# Reading a minibinder's interface with ribosomal protein eL38

The target was the eukaryotic large ribosomal subunit protein eL38: MPKQIHEIKDFLLTARRKDARTVKIKKNKDMVKFKVRCSKYLYTLCVSDFEKADKLKQSLPPGLSVQDL

The starting design was a helical minibinder of 92 residues: QSARERLVEGFLRILERLFSRGRLDEGYAFLDYASLYLRDEEEERVAEAVIIAAYRSRGSRRAFLRAVRELKHSMGPSTAARAAARALRALQ

Predicted complex (target, then binder):
């Protein structure tokens, strides 16, 4: 059951959870989507500022499987 | 037909089926999944088809506006706006 996250800080908190497994990243011309898979939910953050999206990607916890789509 | 075109047409067939059967929530969930695997030019084509299918399933302004809102989430505002303009022309 997918869930939307609206702020970068909340996405980072979710990505730091012990049950966070993978992050999928998809960029199109308008935005970058980050999807983090946890045990129960898939959480989605949409980032329209590409510079902030790059910084977020660099800030992801080590140990997550990160897939650029 | 290329492997790319087969992928996009497969997504379209699934979306058309879900919307025509009135399974709108499932249609938008699948759209969000499919958007991970579409290129920019493919996104607009799929987005236009979704707006048309959603509108034809309900025939209401509310269905049209929901489709635009869902496309903004899955694909972003410029793709949603262009797809909406094209869908309006196609729907007359």
């Amino acid at each position: 059951m997918p869930k939307q996250i609206h702020e970068i800080k909340d996405f980072l908190l979710t990505a730091r959870r012990k049950d966070a497994r993978t992050v999928k990243i998809k960029k199109n011309k308008d935005m970058v989507k980050f999807k983090v898979r946890c045990s129960k939910y898939l959480y989605t953050l949409c980032v329209s500022d590409f510079e902030k999206a790059d910084k977020l990607k660099q800030s992801l916890p080590p140990g997550l499987s990160v897939q650029d789509l | 037909q290329s492997a790319r075109e087969r992928l996009v047409e497969g997504f379209l067939r699934i979306l058309e089926r879900l919307f025509s059967r009135g399974r709108l929530d499932e249609g938008y969930a699948f759209l969000d999944y499919a958007s991970l695997y579409l290129r920019d030019e493919e996104e607009e084509r799929v987005a236009e088809a979704v707006i048309i299918a959603a509108y034809r399933s309900r025939g209401s302004r509310r269905a049209f506006l929901r489709a635009v809102r869902e496309l903004k989430h899955s694909m972003g505002p410029s793709t949603a706006a262009r797809a909406a303009a094209r869908a309006l022309r196609a729907l007359q």

The site lay on the target's strands, around K26, N28, K33 and K35, and on loop residues K29, D30 and L69. It was rich in lysine, a residue that offers a positive tip for salt bridges and a hydrocarbon stem for nonpolar contact.

The binder approached it from two stretches. In the first, D32, S35, L36 and Y37 of helix 2 lay against the target's K33, K35 and L69, while L38, D40 and E43 reached K26 and N28. In the second, the end of helix 4 and the start of helix 5 met the target's Q4, N28, K29, D30 and K33.

Every verdict on binding here rests on scoring the interface of a predicted structure, so nothing was measured. A script chose the edits, and each variant was compared with the template, meaning the best design up to that point.

## 1. Y33D

Y33D, in helix 2 of the binder, was predicted to be tolerated, scoring about the same as the template. Neither the tyrosine nor the aspartate kept up any contact with the target. Elsewhere, the binder's E43 gained a salt bridge with the target's K26, to no clear benefit.

An acid might seem a natural addition near so many lysines, but this one had no partner. The starting design remained the template.

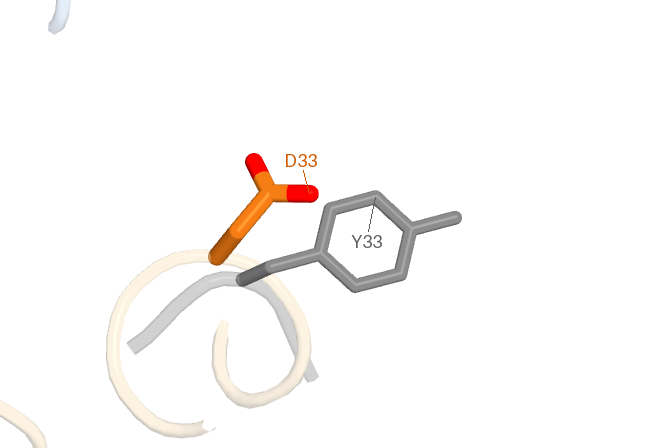
Y33D, with no target residue near enough to draw; in the close-ups the old side chain is gray, the new one orange and target residues blue. Dashes in these pictures mark polar contacts in a single prediction; the text goes by what most predictions agree on, which may be fewer bonds.

## 2. M75A

M75A, at the end of helix 4, made the binder less likely to bind, by the model. Position 75 hydrogen-bonded to the target's N28 through the backbone, and alanine preserved that bond. The changes came nearby: the binder's T79 lost its hydrogen bond to the target's K29, while the binder's H73 settled against the target's T44.

One inference is that the methionine side chain helped to hold this part of the binder in shape. The edit was dropped.

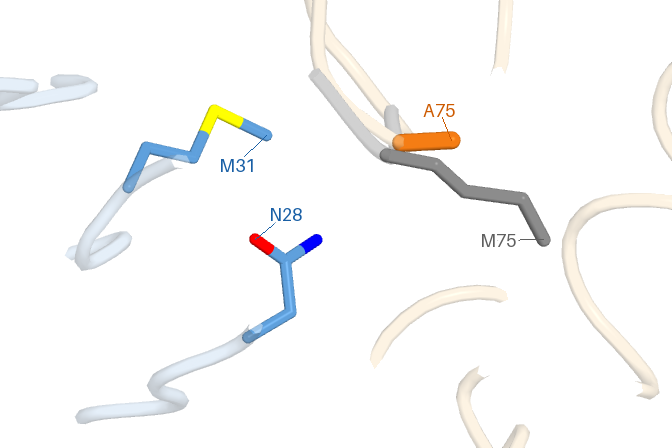
M75A beside the target's N28 and M31.

## 3. G76D

G76D, in the loop between helices 4 and 5, was predicted to be severely damaging. The glycine had only grazed the target's D30 and M31, yet with aspartate there the model could no longer place the binder with confidence.

Glycine fits tight spaces and adopts backbone angles that other residues find costly. Either property could have mattered, and an acid near the target's D30 may have added repulsion. The template kept its glycine.

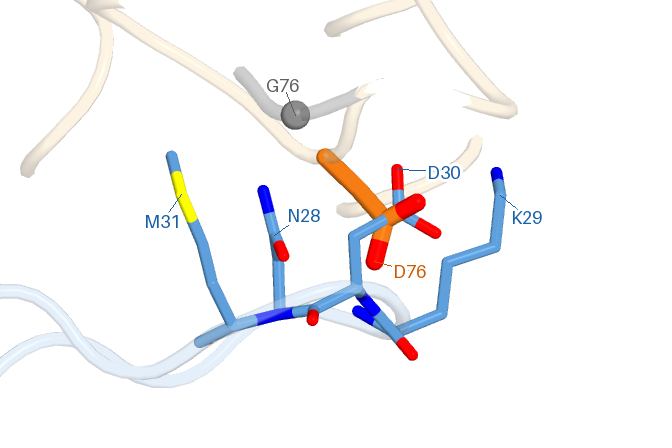
G76D laid onto the template's pose, with the target's N28, K29, D30 and M31.

## 4. G76H

With G76H, the variant was far inferior by the score. Once more, glycine's light touch on the target's D30 and M31 gave way to a complex with no reliable arrangement.

Histidine is bulky and mostly uncharged, so negative charge could not account for both results at this position. The likelier shared cause was that the turn needed glycine's small size or backbone freedom. This edit was also set aside.

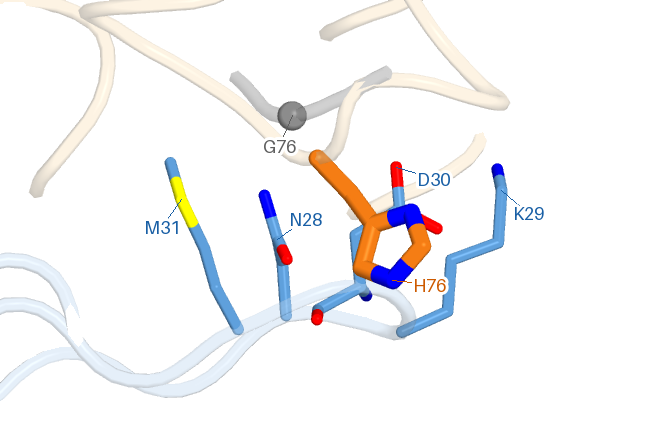
G76H superimposed on the template's pose, near the target's N28, K29, D30 and M31.

## 5. H73M

H73M, in helix 4, was predicted to be advantageous. The histidine had rested against the target's Q4 and hydrogen-bonded to it. Methionine gave up that bond and only brushed the target's Q4, M31, K33 and C46.

These faint contacts do not really explain the gain. A flexible, nonpolar chain may have suited the neighborhood of M31 and C46 better than a polar ring did, but that is conjecture. H73M became part of the template.

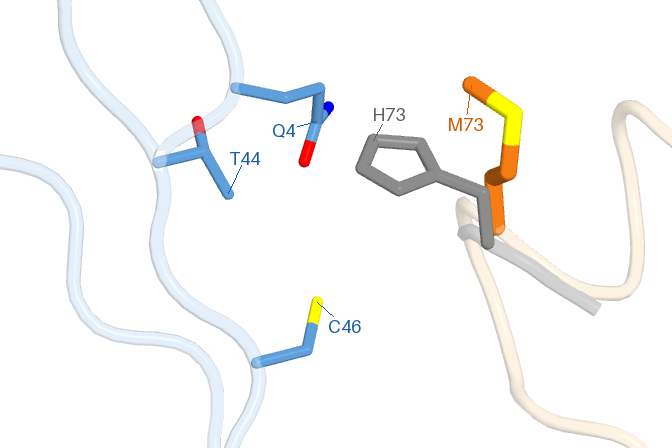
H73M with the target's Q4, T44 and C46.

## 6. L36W

By the model, L36W in helix 2 made binding more likely. In the template, the leucine lay against the target's K26, K35 and L69. Tryptophan retained those partners and extended to K33 and F34. The binder's E43 also formed a salt bridge with the target's K26, and its R82 came to rest against K29, although its D32 lost a salt bridge with K35.

A broad aromatic ring can cover the hydrocarbon stems of lysines while leaving their charged tips in water, which plausibly suited this patch of strands. L36W was carried forward alongside H73M.

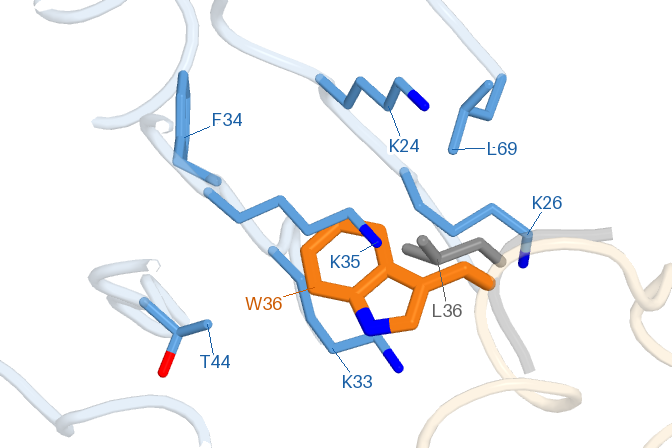
L36W among the target's K24, K26, K33, F34, K35, T44 and L69.

## 7. M75A

M75A, now made on the template carrying H73M/L36W, was predicted to be highly damaging. The backbone hydrogen bond from position 75 to the target's N28 survived, but the binder's D40 lost contact with that same asparagine. Meanwhile the binder's S35 gained a backbone hydrogen bond to the target's K26, and its W36 reached K24.

Changes so far from the edit suggested that the binder had shifted on the site, and the added contacts did not compensate. Methionine stayed.

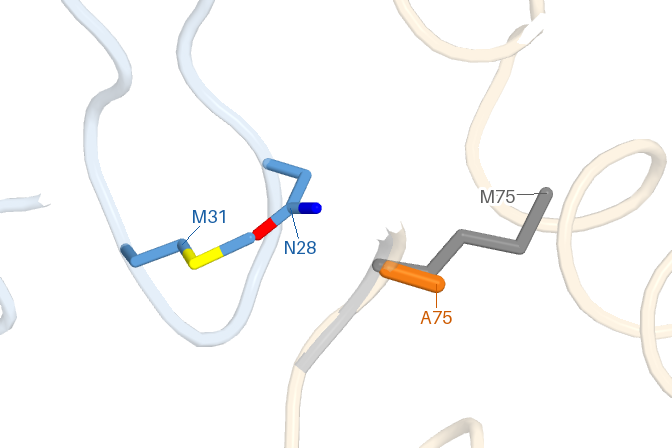
M75A in the H73M/L36W design, with the target's N28 and M31.

## 8. E43R

E43R, in helix 3, left the binder far less likely to bind, by the model. The glutamate had made a salt bridge with the target's K26 and a hydrogen bond with N28. With arginine, the prediction did not settle on a trustworthy complex.

Reversing the charge removed the lysine's partner and put a longer, positive side chain in its place. Lost attraction and new repulsion probably both contributed, and the edit was discarded.

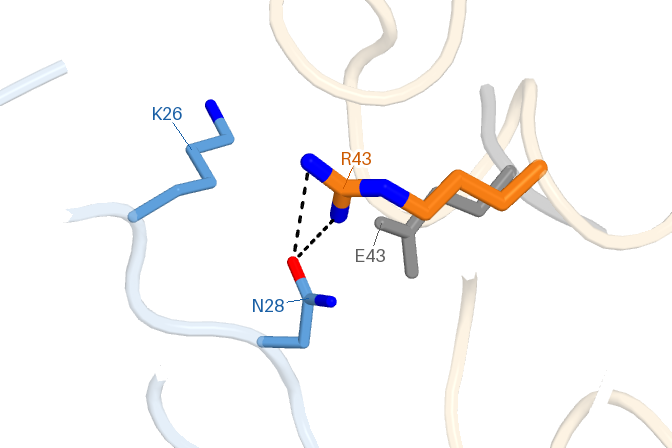
E43R next to the target's K26 and N28.

## 9. W36E

The score put W36E, in helix 2, far below the template. Glutamate formed salt bridges with the target's K24 and K35 and still touched L69, while the binder's D32 gained bridges to K33 and K35 and a backbone hydrogen bond to K35.

However, tryptophan's broad cover of the target's K26, K33, F34 and K35 was gone. So were the binder's S35 hydrogen bond to K33, its Y37 contact with L69 and its R82 contact with K29. Exposed salt bridges compete with water, and here they appeared to be a poor exchange for buried surface. That reading fits the predicted order at position 36: tryptophan, then leucine, with glutamate well below tryptophan. W36 was retained.

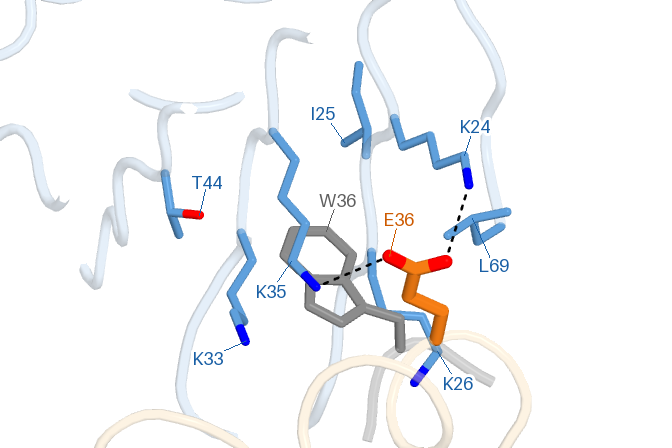
W36E among the target's K24, I25, K26, K33, K35, T44 and L69.

## 10. S35Q

S35Q, also in helix 2, was predicted to do heavy damage. The serine had hydrogen-bonded to the target's K33, whereas the glutamine variant could not be positioned on the target with any certainty.

Glutamine can make hydrogen bonds too, but it reaches considerably farther from the backbone. The likely difficulty was room, with the helix lying too close to the target for a longer side chain. The template kept S35.

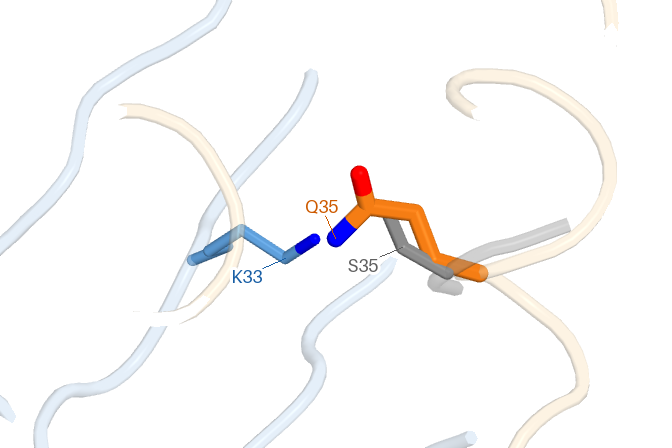
S35Q placed on the template's pose, with the target's K33.

## 11. Y37G

Y37G, near the end of helix 2, proved greatly inferior by the score. The tyrosine had leaned on the target's L69, and glycine made no lasting contact. The binder's R82 also came away from the target's K29, while its S35 gained a backbone hydrogen bond to K26.

Removing the ring cost a nonpolar contact, and glycine may also have loosened the helix that presented S35 and W36. This variant could not separate the two effects, and it was not kept.

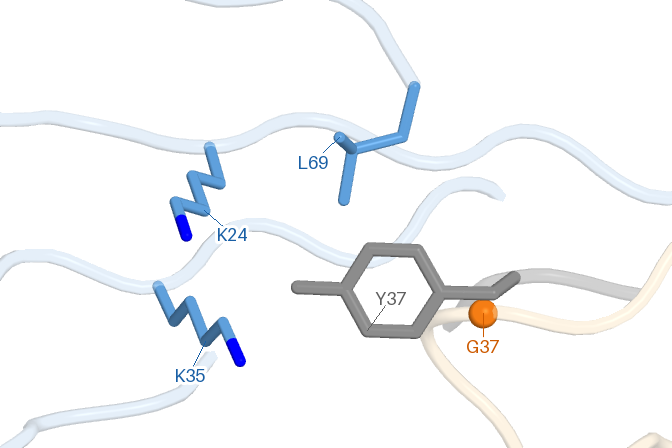
Y37G with the target's K24, K35 and L69.

## 12. R39K/L71I

The pair R39K/L71I was superior to the template by the score. Position 39 sat in the loop after helix 2 and position 71 in helix 4, and neither had a persistent contact with the target before or after.

Both edits were conservative, one keeping a positive charge and the other a branched nonpolar chain. The contacts offer no explanation, though a subtle effect on the binder's own structure is possible. Neither was tried alone, so neither can take the credit. Both joined H73M/L36W in the template.

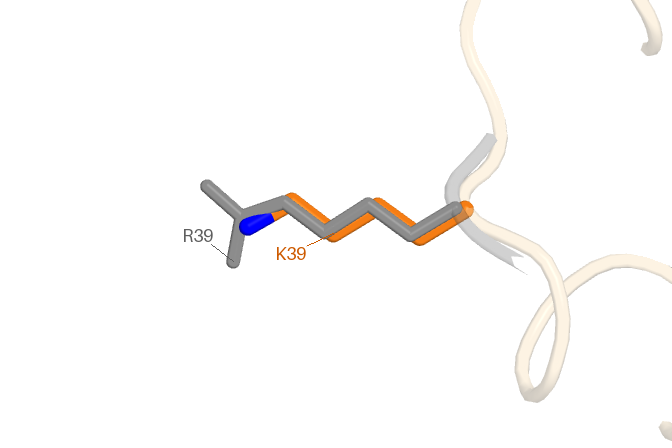
R39K, with no target residue close enough to be drawn.

## 13. D40M/E43L

D40M/E43L, both in helix 3, made binding much less likely, by the model. Methionine lay against the target's N28 and K29, as the aspartate had. Leucine still touched N28, but could supply neither glutamate's hydrogen bond to it nor the salt bridge with the target's K26. The binder's M75 lost its backbone hydrogen bond to N28 as well.

Nonpolar contact apparently could not replace the polar network around that asparagine. The result agreed with E43R in suggesting a need for glutamate at 43, although D40M may have shared the blame. Both acids stayed.

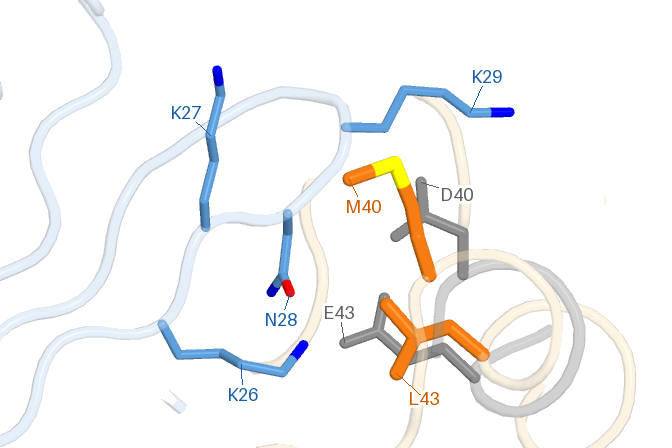
D40M/E43L beside the target's K26, K27, N28 and K29.

## 14. M75A

On the template that now included R39K/L71I, M75A was predicted to be damaging. Alanine again maintained the backbone hydrogen bond to the target's N28, and this time the binder's S78 lost its contact with the target's K29.

Each time M75A was made, a different contact with the target's N28 or K29 had slipped. That pattern suggested a supporting role for the methionine side chain, and the template was left unchanged.

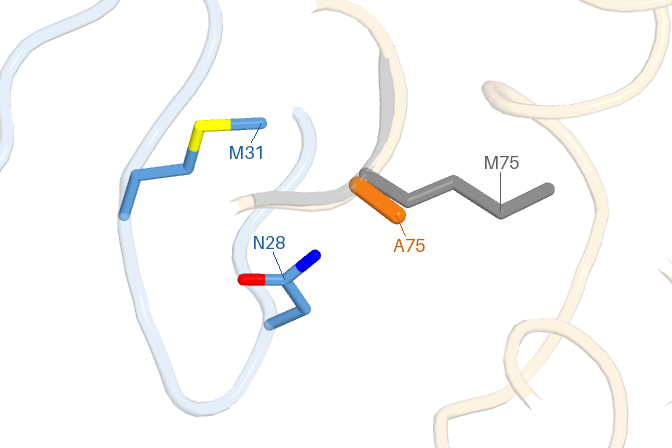
M75A in the design carrying R39K/L71I, with the target's N28 and M31.

## 15. M75A/T79S

M75A/T79S, spanning helices 4 and 5, was far inferior by the score. The backbone bond from position 75 to the target's N28 persisted. Threonine at 79 had skimmed the target's K29 and D30, while serine skimmed only D30. The binder's S78 again lost K29, and its Y37 lost the target's L69.

The drop was larger than for M75A alone on this template, suggesting that threonine's methyl group mattered, at least once the methionine was gone. Neither edit was adopted.

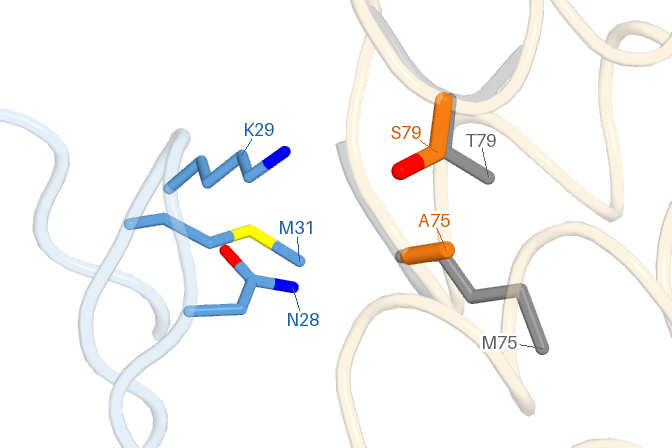
M75A/T79S near the target's N28, K29 and M31.

## 16. R82K

R82K, in helix 5, was predicted to be tolerated, with essentially no change in score. Arginine had lain against the target's K29 despite their shared positive charge. Lysine remained near that charge but lost the snug contact. The binder's E44 gained a salt bridge with K29, and its D40 lost contact with the target's N28.

These small gains and losses may have cancelled out. The template kept R82.

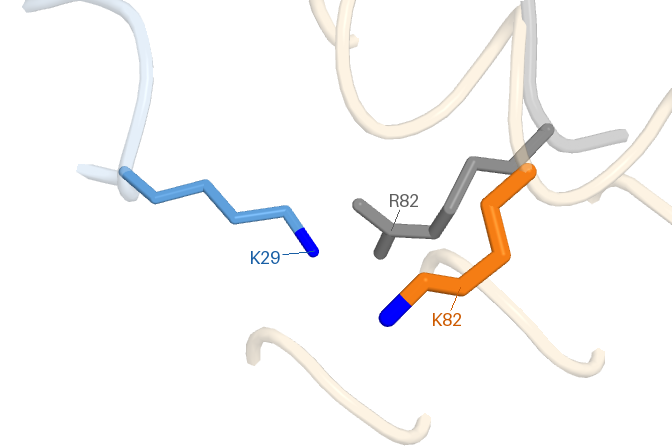
R82K beside the target's K29.

## What the predictions favor on eL38

The best design carried L36W/R39K/L71I/H73M: QSARERLVEGFLRILERLFSRGRLDEGYAFLDYASWYLKDEEEERVAEAVIIAAYRSRGSRRAFLRAVREIKMSMGPSTAARAAARALRALQ

It was far more likely to bind than the starting design, by the model, and its interface was predicted with confidence.

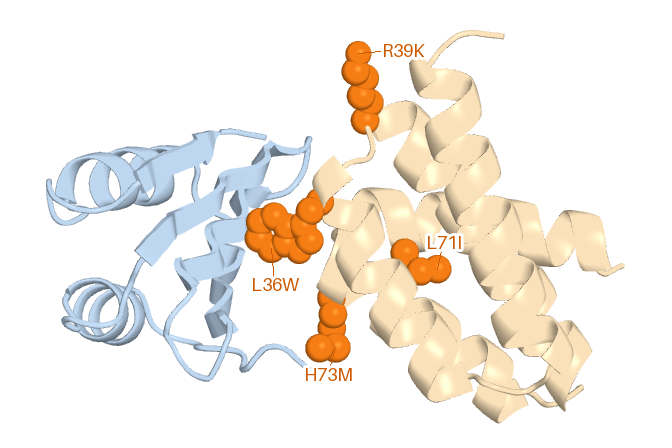
The whole final complex, with the target pale blue, the binder pale orange and the side chains that differ from the start as orange spheres.

On the target's strands, the predictions favor a large aromatic at binder position 36, covering K26, K33, F34 and K35 and reaching L69. They favor tyrosine beside it at 37, against the target's L69, and a small serine at 35, hydrogen-bonded to the target's K33. Backbone hydrogen bonds from the binder's L38, S74 and M75 tie it to the target's K26, K33 and N28, respectively.

Around the target's K26 and N28, they favor polar chemistry, with glutamate at binder position 43 bonding to both and D40 alongside. At the target's K29 and D30 loop, the binder's P77 and S78 supply close contact, apparently supported by glycine at 76 and methionine at 75. Methionine is preferred to histidine at 73, and either arginine or lysine serves at 82. R39K/L71I is favored as a pair, for reasons the contacts do not show.

The predictions argue against enlarging binder positions 35 or 76, trimming 37 or 75, reversing the charge at 43, or making both 40 and 43 nonpolar. They also argue against answering every target lysine with an acid, since glutamate is favored at 43 while an aromatic surface does far better at 36.